# Substitutions in an antibody Fv modelled against UPF0235 protein A3B15_03055

The target is the UPF0235 protein A3B15_03055, or possibly one domain of it, with the sequence: MNLRIRVLPSAKQTQIVEEKGNYLKIKLHSPAREGKANKELIEVLADKFKVSKSRVEIIKGLAVKDKVVRIY

Its site consists mainly of β-strands, where charged side chains lie among hydrophobic ones. The binder is an antibody Fv that starts as: VH: QVQLVQSGAEVKKPGASVKVSCKASGYTFTKYHMHWVRQAPGQGLEWMGYIRPKVGYTKYNEKFRGKATMTSDTSASTAYMELSSLRSDDTAVYYCAREEPGSLAMAYWGQGTTVTVSS VL: DIVMTQSPSTLSASVGDRVTITCKASQDVGDELAWYQQKPGKAPKLLISDANKLQSGVPSRFSGSGSGTEFTLTISSLQPDDFATYFCQQDFFDPYTFGQGTKLEIK

A model of the two together, with the target as the first chain:
């Protein structure tokens, strides 16, 4: 399953703020530094879809706010 | 340079099976997903599924569940697709193609393997 | 499954013509749309990814546009090497469906 994710980093709290079909807009507490925000995104999606983190892969947009993520 | 080389053409009778190979070179085989696409004579392209070689995860187009089995051998950098219980309408060219992580499109394709099923 | 509908099915044109090929998706696929060129007996060749990203080594006379459900491939000045069949593909929703193809023929 592929998801299109719009990430808003450095938020006061982490939350999914919009969900429409396979589109999610997600606020992340972690800063815009790619390693930290990307790691938190994987954790949020793993928890939401009840899968291990190894089943969540950012396949597109590692360095940008608009991402495509695959859930296995 | 990235290269995908497929096994040669096959002629089979109905009820047989065939295993098509796709040998990859010029990149780290386990870092990229491998897709399979078929094209029946005079027809368009059909996506069959992909394999994630690192862990052996497969995703099939529902149309090909039970018909196709995708595997890989990471030590040989080779993907395989086996077709079972062949019928005449399985006659097609079968392609392997590498998914590009940045675009999800398939920039590198094998040369195709023609499978002909005739009685 | 997402249905990808190409038009026209066949297009006759002359060298130097500007041609356009349209692809419509049955659902919003964002920009997850690729265009491929295929010549007889050969594997498809990727021309455009992400609706409008020209693949390395593809001539600049090729361009793509659109997002969501409607996409266009344009060849600004047709060359002899461009007579082929063209396919769109959405690569967001499983299964990753192709259009039926557009055969571009010499007039």
């Amino acid at each position: 399953m592929n998801l299109r994710i719009r990430v808003l980093p450095s938020a006061k709290q982490t939350q999914i703020v919009e969900e429409k079909g396979n589109y999610l807009k997600i606020k992340l507490h972690s800063p815009a530094r790619e390693g930290k925000a990307n790691k938190e995104l994987i954790e949020v999606l793993a928890d939401k879809f009840k899968v291990s983190k190894s089943r969540v892969e950012i396949i597109k947009g590692l360095a940008v706010k608009d991402k495509v993520v695959r859930i296995y | 340079q990235v290269q995908l080389v497929q096994s040669g053409a096959e002629v089979k009778k109905p009820g047989a099976s065939v295993k098509v190979s796709c040998k990859a070179s010029g990149y780290t085989f386990t870092k990229y997903h491998m897709h399979w696409v078929r094209q029946a004579p005079g027809q368009g392209l059909e996506w069959m599924g992909y394999i994630r070689p690192k862990v052996g995860y497969t995703k099939y187009n529902e149309k090909f569940r039970g018909k196709a089995t995708m595997t890989s051998d990471t030590s040989a950098s080779t993907a395989y697709m086996e077709l079972s219980s062949l019928r005449s309408d399985d006659t097609a060219v079968y392609y392997c193609a590498r998914e590009e992580p940045g675009s999800l499109a398939m920039a590198y394709w094998g040369q195709g393997t023609t499978v002909t099923v005739s009685s | 499954d997402i249905v990808m509908t190409q038009s026209p099915s066949t297009l006759s044109a002359s060298v130097g013509d500007r041609v356009t090929i349209t692809c419509k998706a049955s659902q919003d696929v964002g920009d997850e749309l690729a265009w491929y060129q295929q010549k007889p007996g050969k594997a498809p060749k990727l021309l455009i990814s992400d609706a409008n990203k020209l693949q390395s080594g593809v001539p600049s006379r090729f361009s793509g546009s659109g997002s969501g459900t409607e996409f266009t491939l344009t060849i600004s000045s047709l060359q002899p090497d461009d007579f082929a069949t063209y396919f769109c593909q959405q690569d967001f929703f499983d299964p990753y469906t192709f259009g039926q193809g557009t055969k571009l023929e010499i007039k």

The prefixes H: and L: mark the binder's heavy and light chains, and numbered residues without a prefix belong to the target. Numbering is sequential along each chain and follows no antibody scheme. All structures are computed, and whether a substitution helps or harms binding is a prediction that no measurement has confirmed. Each round modifies the working design, the best so far, and its substitutions carry forward only if they improve on it.

## Round 1. H: leucine 104 to tryptophan

H:Leu104, in CDR-H3, rests against Ile59. With tryptophan in its place, the design is inferior by the score. No reliable pose emerges, so crowding by the large indole ring is only a conjecture.

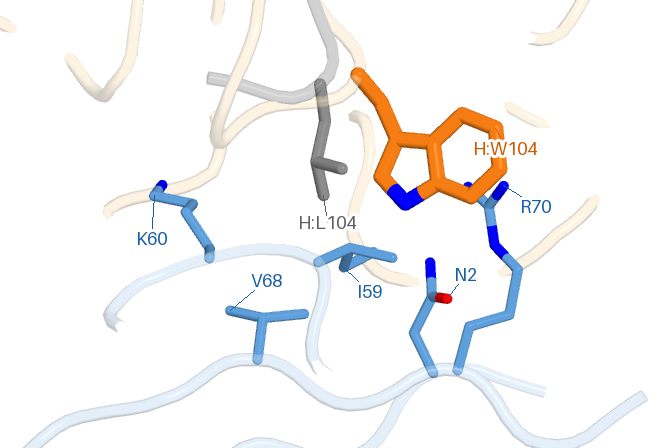
H: leucine 104 to tryptophan is overlaid on the earlier pose near Ile59 and Arg70, with the old side chain gray, the new one orange and target residues blue. Dashes in these pictures mark polar contacts in a single prediction; the description keeps to bonds found in a majority of the models.

## Round 2. H: leucine 104 to glutamine

The same leucine beside Ile59 becomes a polar glutamine. The calculation disfavors this variant and cannot place it with confidence. An amide is presumably a poorer partner than leucine for the hydrocarbon side chain of Ile59.

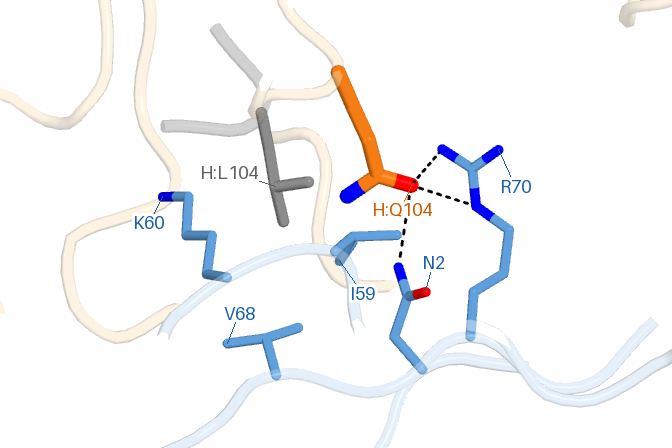
H: leucine 104 to glutamine is shown with Ile59, Val68 and Arg70.

## Round 3. H: arginine 52 to lysine and H: tyrosine 57 to phenylalanine

H:Arg52 and H:Tyr57, both in CDR-H2 and both touching Tyr72, become lysine and phenylalanine. The pair is superior by the score and enters the working design.

Both still touch Tyr72, while H:Lys52 adds a salt bridge to Glu57 and H:Phe57 reaches the helical Arg55. Either addition could explain the gain, and the two cannot be separated here.

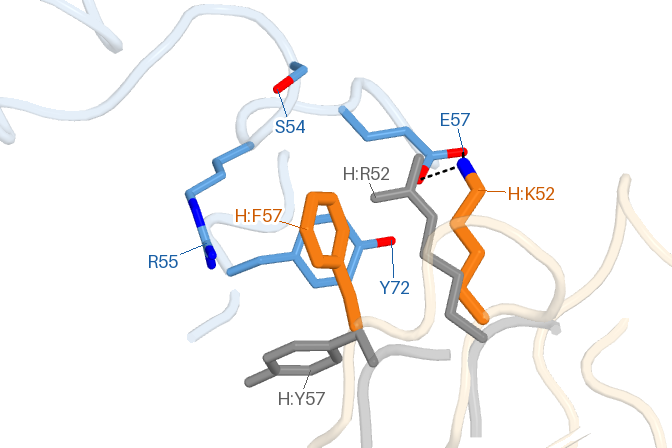
H: arginine 52 to lysine and H: tyrosine 57 to phenylalanine appear with Arg55, Glu57 and Tyr72.

## Round 4. L: phenylalanine 92 to leucine

L:Phe92, in CDR-L3, lies against Asn2, Leu3, Asn22 and Val68 and makes a backbone hydrogen bond to Asn2. Leucine here is strongly disfavored by the calculation. Its pose is uncertain, but the result suggests that hydrophobicity alone cannot replace a broad, flat ring.

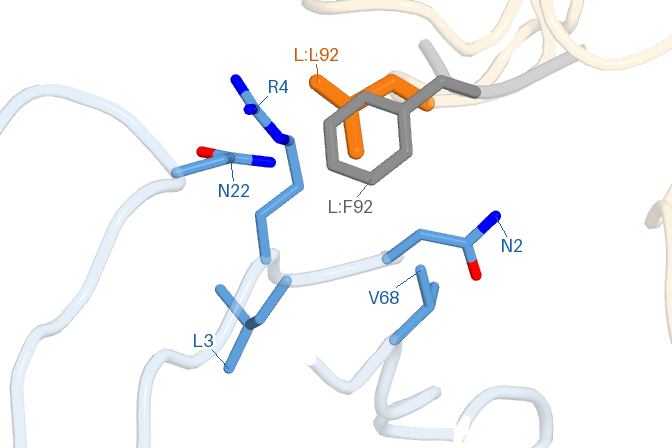
L: phenylalanine 92 to leucine is drawn among Asn2, Leu3, Arg4, Asn22 and Val68.

## Round 5. H: glutamate 99 to arginine

H:Glu99, in CDR-H3, forms a salt bridge with Arg70, and arginine reverses its charge. The calculation favors the reversal, which is carried forward.

H:Arg99 pairs with Glu57 and lies along Ile59, while H:Leu104 gains contact with Asn2. These gains apparently outweigh the nearby like charge of Arg70. With both Glu57 and Arg70 in reach, this position can find a partner for either charge.

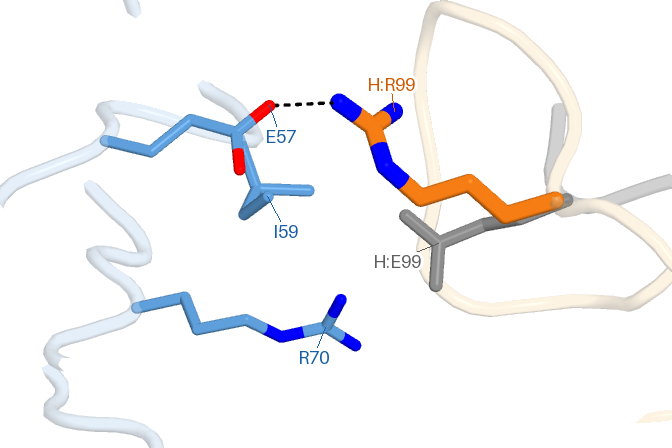
H: glutamate 99 to arginine is shown with Glu57, Ile59 and Arg70.

## Round 6. H: arginine 99 to tyrosine and L: phenylalanine 93 to arginine

Tyrosine replaces H:Arg99, the partner of Glu57 and Ile59, and arginine replaces L:Phe93, which meets Asn22 from CDR-L3. By the score, the result is far inferior. No dependable pose is found. Losing the Glu57 salt bridge or bringing a positive charge toward a largely basic site could each contribute.

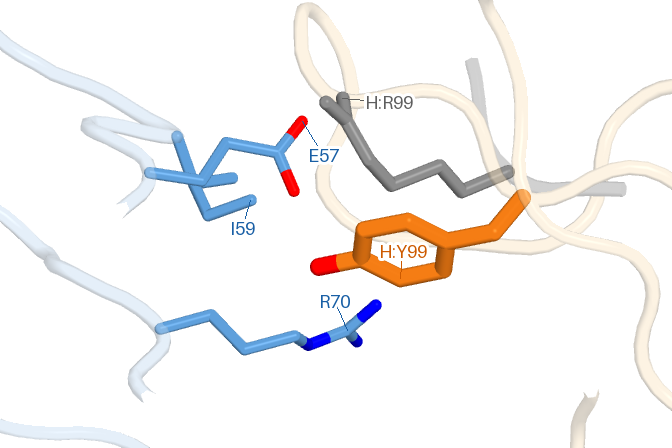
H: arginine 99 to tyrosine is overlaid on the earlier pose beside Glu57, Ile59 and Arg70.

## Round 7. H: histidine 33 to phenylalanine

H:His33, in CDR-H1, hydrogen-bonds to Arg70 and touches Tyr72. Phenylalanine proves superior by the score and is retained.

The new ring lies against both Arg70 and Tyr72. The hydrogen bond disappears, as does a salt bridge elsewhere between L:Glu32 and Arg4. Covering the flat guanidinium and phenol groups is probably worth more here than the polar contact.

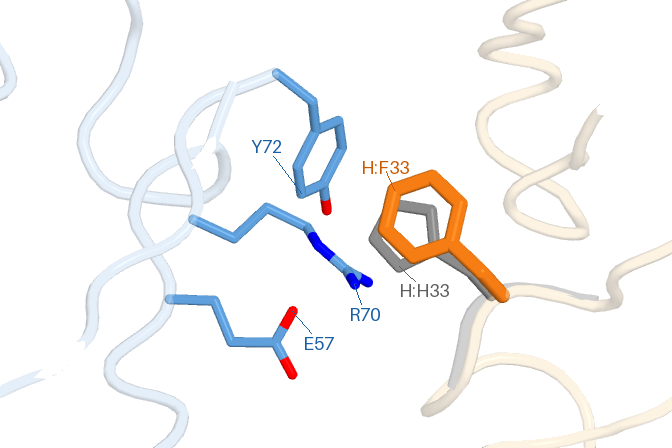
H: histidine 33 to phenylalanine appears with Glu57, Arg70 and Tyr72.

## Round 8. H: valine 55 to aspartate

H:Val55, in CDR-H2, only grazes Arg55 and Tyr72. The calculation strongly disfavors aspartate in its place. H:Asp55 does form a salt bridge with Arg55, so the contacts do not explain the result. The cost of stripping water from a carboxylate is one possibility.

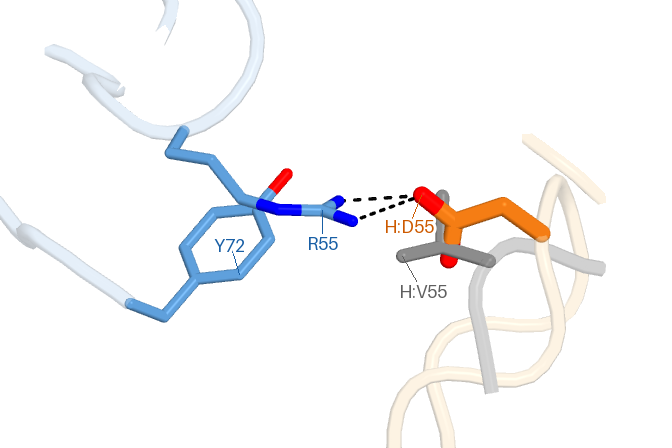
H: valine 55 to aspartate is drawn beside Arg55 and Tyr72.

## Round 9. H: arginine 99 to glutamate and L: aspartate 94 to glutamate

H:Arg99, which engages Glu57 and Ile59 close to Arg70, returns to glutamate. L:Asp94 in CDR-L3, which has no stable target contact, also becomes glutamate. This combination is favored by the calculation and becomes the working design.

H:Glu99 recovers its salt bridge with Arg70, and L:Glu94 brushes Met1 and Asn2. This need not contradict round 5, because H:Phe33 now adjoins Arg70 and may alter which charge fits best. The gain could also come from L:Glu94.

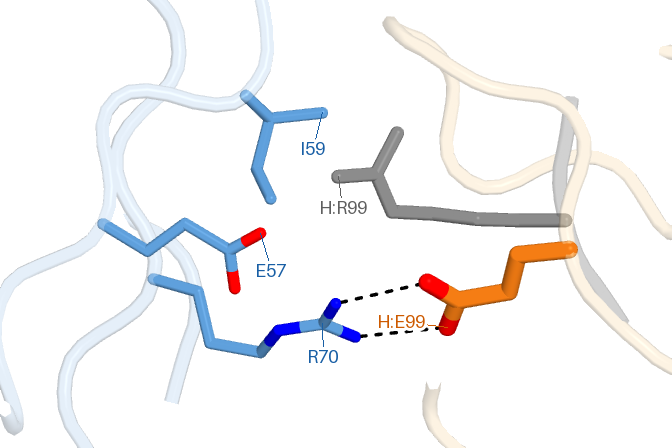
H: arginine 99 to glutamate is shown with Glu57, Ile59 and Arg70.

## Round 10. H: leucine 104 to glutamate

H:Leu104, still against Ile59, gives way to an acidic side chain. The variant is far inferior by the score.

H:Glu104 leaves Ile59 for a hydrogen bond with Asn2 and a salt bridge with Arg70. Elsewhere, H:Lys52 regains a salt bridge to Glu57 that had lapsed, and L:Asp50 loses its packing against Lys60. Together with the tryptophan and glutamine results, this suggests that a medium-sized aliphatic group on Ile59 matters more than added polar bonds.

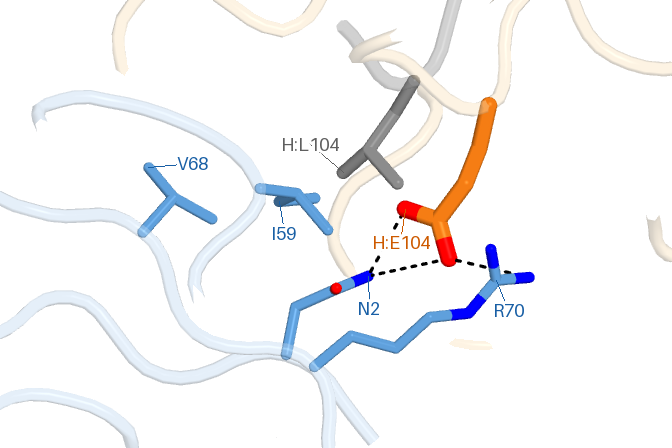
H: leucine 104 to glutamate appears among Asn2, Ile59, Val68 and Arg70.

## Round 11. L: tyrosine 96 to glutamine

L:Tyr96, in CDR-L3, hydrogen-bonds to Asn2. Glutamine is about equal by the score, so tyrosine stays. L:Gln96 makes no lasting target contact, which implies that the hydrogen bond contributes little.

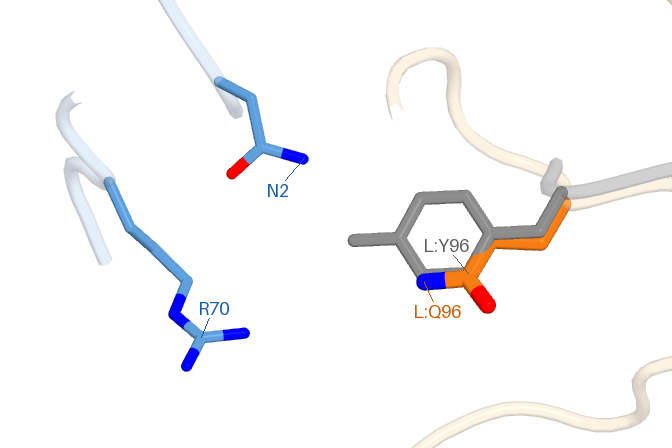
L: tyrosine 96 to glutamine is drawn with Asn2 and Arg70.

## Round 12. H: phenylalanine 33 to histidine and L: glutamate 32 to aspartate

H:Phe33, lying on Arg70 and Tyr72, reverts to histidine, while L:Glu32, salt-bridged to Lys60 from CDR-L1, shortens to aspartate. The calculation disfavors the pair by a wide margin.

H:His33 hydrogen-bonds to Arg70 and Tyr72, and L:Asp32 pairs with Arg4 and Lys60. H:Tyr50, H:Lys52 and H:Leu104 gain contacts with Arg70, Glu57 and Lys60 respectively, but L:Asp31 loses its salt bridge to Lys60. Round 7 makes the missing phenylalanine a plausible cause, although the rearranged acids may share responsibility.

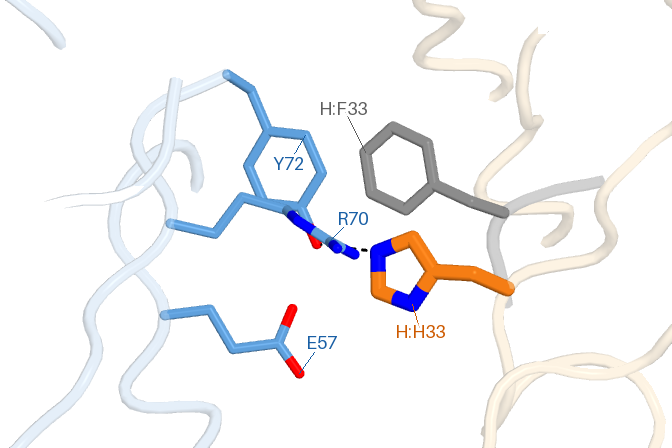
H: phenylalanine 33 to histidine is shown beside Glu57, Arg70 and Tyr72.

## Round 13. L: aspartate 50 to tryptophan and L: tyrosine 96 to leucine

Tryptophan replaces L:Asp50, which pairs closely with Lys60 from CDR-L2, and leucine replaces L:Tyr96, the partner of Asn2. The resulting design is markedly inferior by the score.

L:Trp50 touches Lys60 without balancing its charge, L:Glu32 loses its own salt bridge there, and L:Leu96 has no stable contact. Since the Asn2 bond seems dispensable in round 11, disruption around Lys60 is the likelier cause, though it is not isolated.

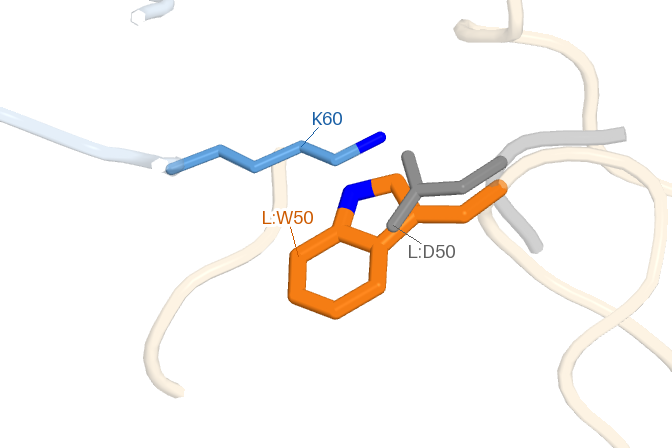
L: aspartate 50 to tryptophan appears next to Lys60.

## Round 14. L: aspartate 28 to glutamate

L:Asp28, in CDR-L1, makes only glancing contact with Arg4. The calculation is essentially indifferent to glutamate, and aspartate remains. L:Glu28 has no persistent target contact, as might be expected at the rim of the interface.

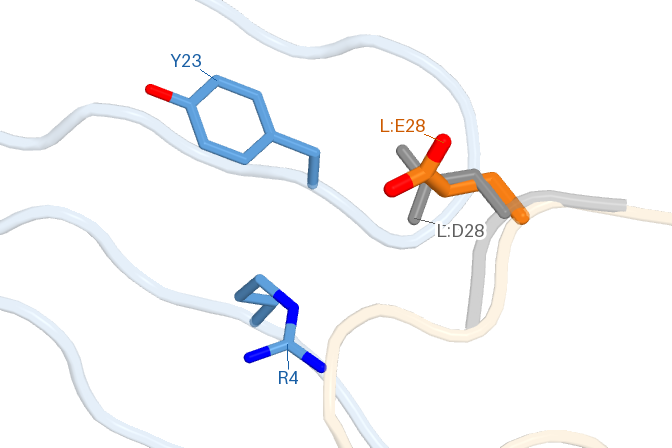
L: aspartate 28 to glutamate is drawn with Arg4 and Tyr23.

## Round 15. L: phenylalanine 92 to tyrosine

Tyrosine adds a hydroxyl to L:Phe92, which now nestles among Asn2, Leu3, Arg4, Asn22 and Val68. This substitution is strongly disfavored by the calculation.

L:Tyr92 touches only Arg4, the backbone hydrogen bond moves there from Asn2, and L:Asp31 loses its salt bridge to Lys60. The hydroxyl probably cannot be accommodated where the ring sits and so displaces it.

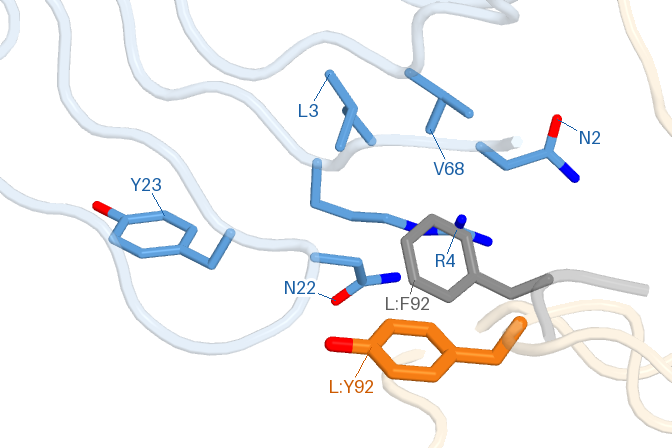
L: phenylalanine 92 to tyrosine is shown among Asn2, Leu3, Arg4, Asn22 and Val68.

## Round 16. L: phenylalanine 92 to asparagine and L: tyrosine 96 to asparagine

Asparagine replaces both L:Phe92, on the patch around Leu3 and Val68, and L:Tyr96, bonded to Asn2. By the score, this variant is far inferior.

L:Asn92 only hydrogen-bonds to Asn22, and L:Asn96 holds no steady contact. H:Tyr50 meets Arg70, while H:Lys52 trades its hydrogen bond with Tyr72 for a salt bridge with Glu57. The earlier single substitutions point to the loss of L:Phe92 as the probable main cost.

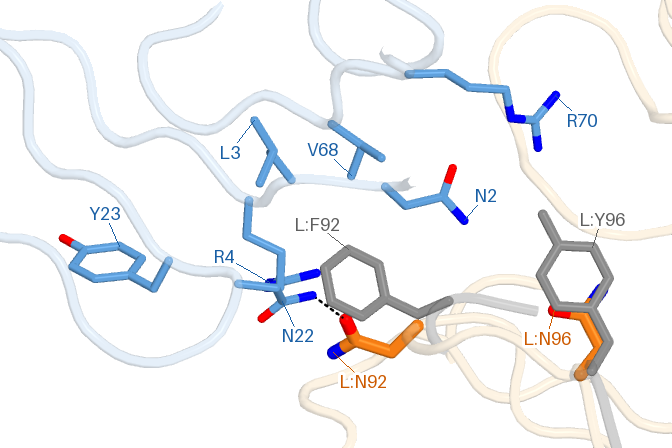
L: phenylalanine 92 to asparagine and L: tyrosine 96 to asparagine appear with Asn2, Asn22, Val68 and Arg70.

## Round 17. L: glycine 30 to glutamate

L:Gly30, in CDR-L1, lies just within reach of Arg4. Glutamate here is heavily disfavored by the calculation.

L:Glu30 forms a salt bridge with Arg4, but L:Phe92 loses its packing and backbone hydrogen bond with Asn2, and L:Asp50 fits less closely against Lys60. The added side chain may shift the light chain away from more valuable contacts.

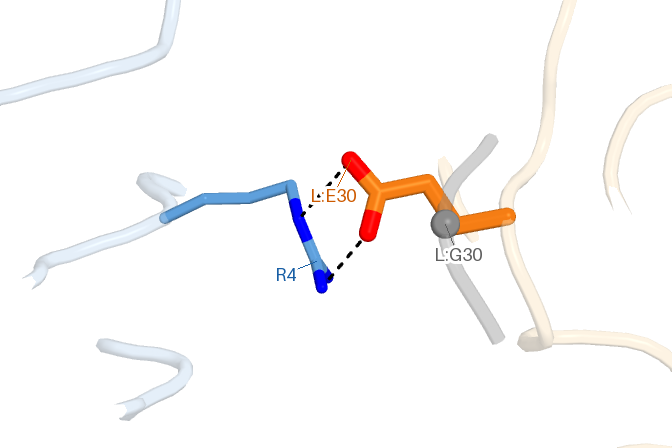
L: glycine 30 to glutamate is drawn beside Arg4.

## The final design

The best design overall is the one from round 9: VH: QVQLVQSGAEVKKPGASVKVSCKASGYTFTKYFMHWVRQAPGQGLEWMGYIKPKVGFTKYNEKFRGKATMTSDTSASTAYMELSSLRSDDTAVYYCAREEPGSLAMAYWGQGTTVTVSS VL: DIVMTQSPSTLSASVGDRVTITCKASQDVGDELAWYQQKPGKAPKLLISDANKLQSGVPSRFSGSGSGTEFTLTISSLQPDDFATYFCQQDFFEPYTFGQGTKLEIK

It differs from the start at H:Phe33, H:Lys52, H:Phe57 and L:Glu94. It is far superior to the start by the score, and its interface is predicted with confidence.

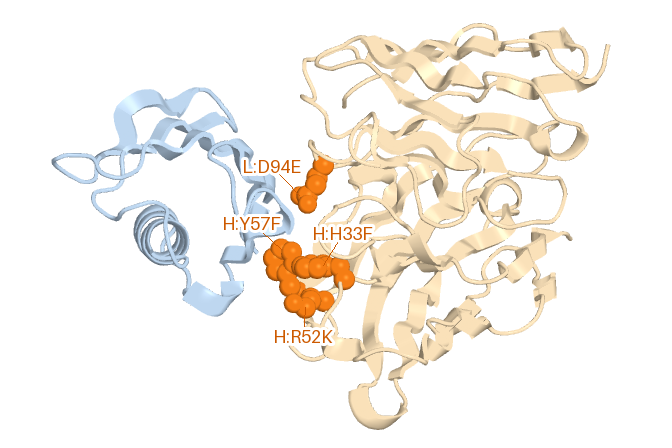
The final complex shows the target in pale blue, the binder in pale orange and the side chains that differ from the start as orange spheres.

## What the target wants from a binder

On the light chain, the predictions favor L:Phe92 on the patch formed by Asn2, Leu3, Arg4, Asn22 and Val68, where even leucine and tyrosine fare much worse. They also favor designs that keep the acidic L:Asp31, L:Glu32 and L:Asp50 around Lys60. L:Asp28 and L:Tyr96 appear more tolerant, at least of glutamate and glutamine respectively.

On the heavy chain, they favor the nonpolar ring of H:Phe33 over Arg70 and Tyr72, the combination of H:Lys52 and H:Phe57 at Tyr72, and the aliphatic H:Leu104 against Ile59. A charged residue suits the space between Glu57 and Arg70, filled in the best design by H:Glu99, though the preferred sign may depend on its neighbors.

The predictions argue against altering L:Phe92, making H:Leu104 bulky or polar, or adding acids simply because the site is basic. H:Asp55, H:Glu104 and L:Glu30 each gain a salt bridge, yet each is strongly disfavored. Predicted binding to this target seems to depend more on preserving close packing and the charge pairs around Lys60 than on collecting new polar contacts.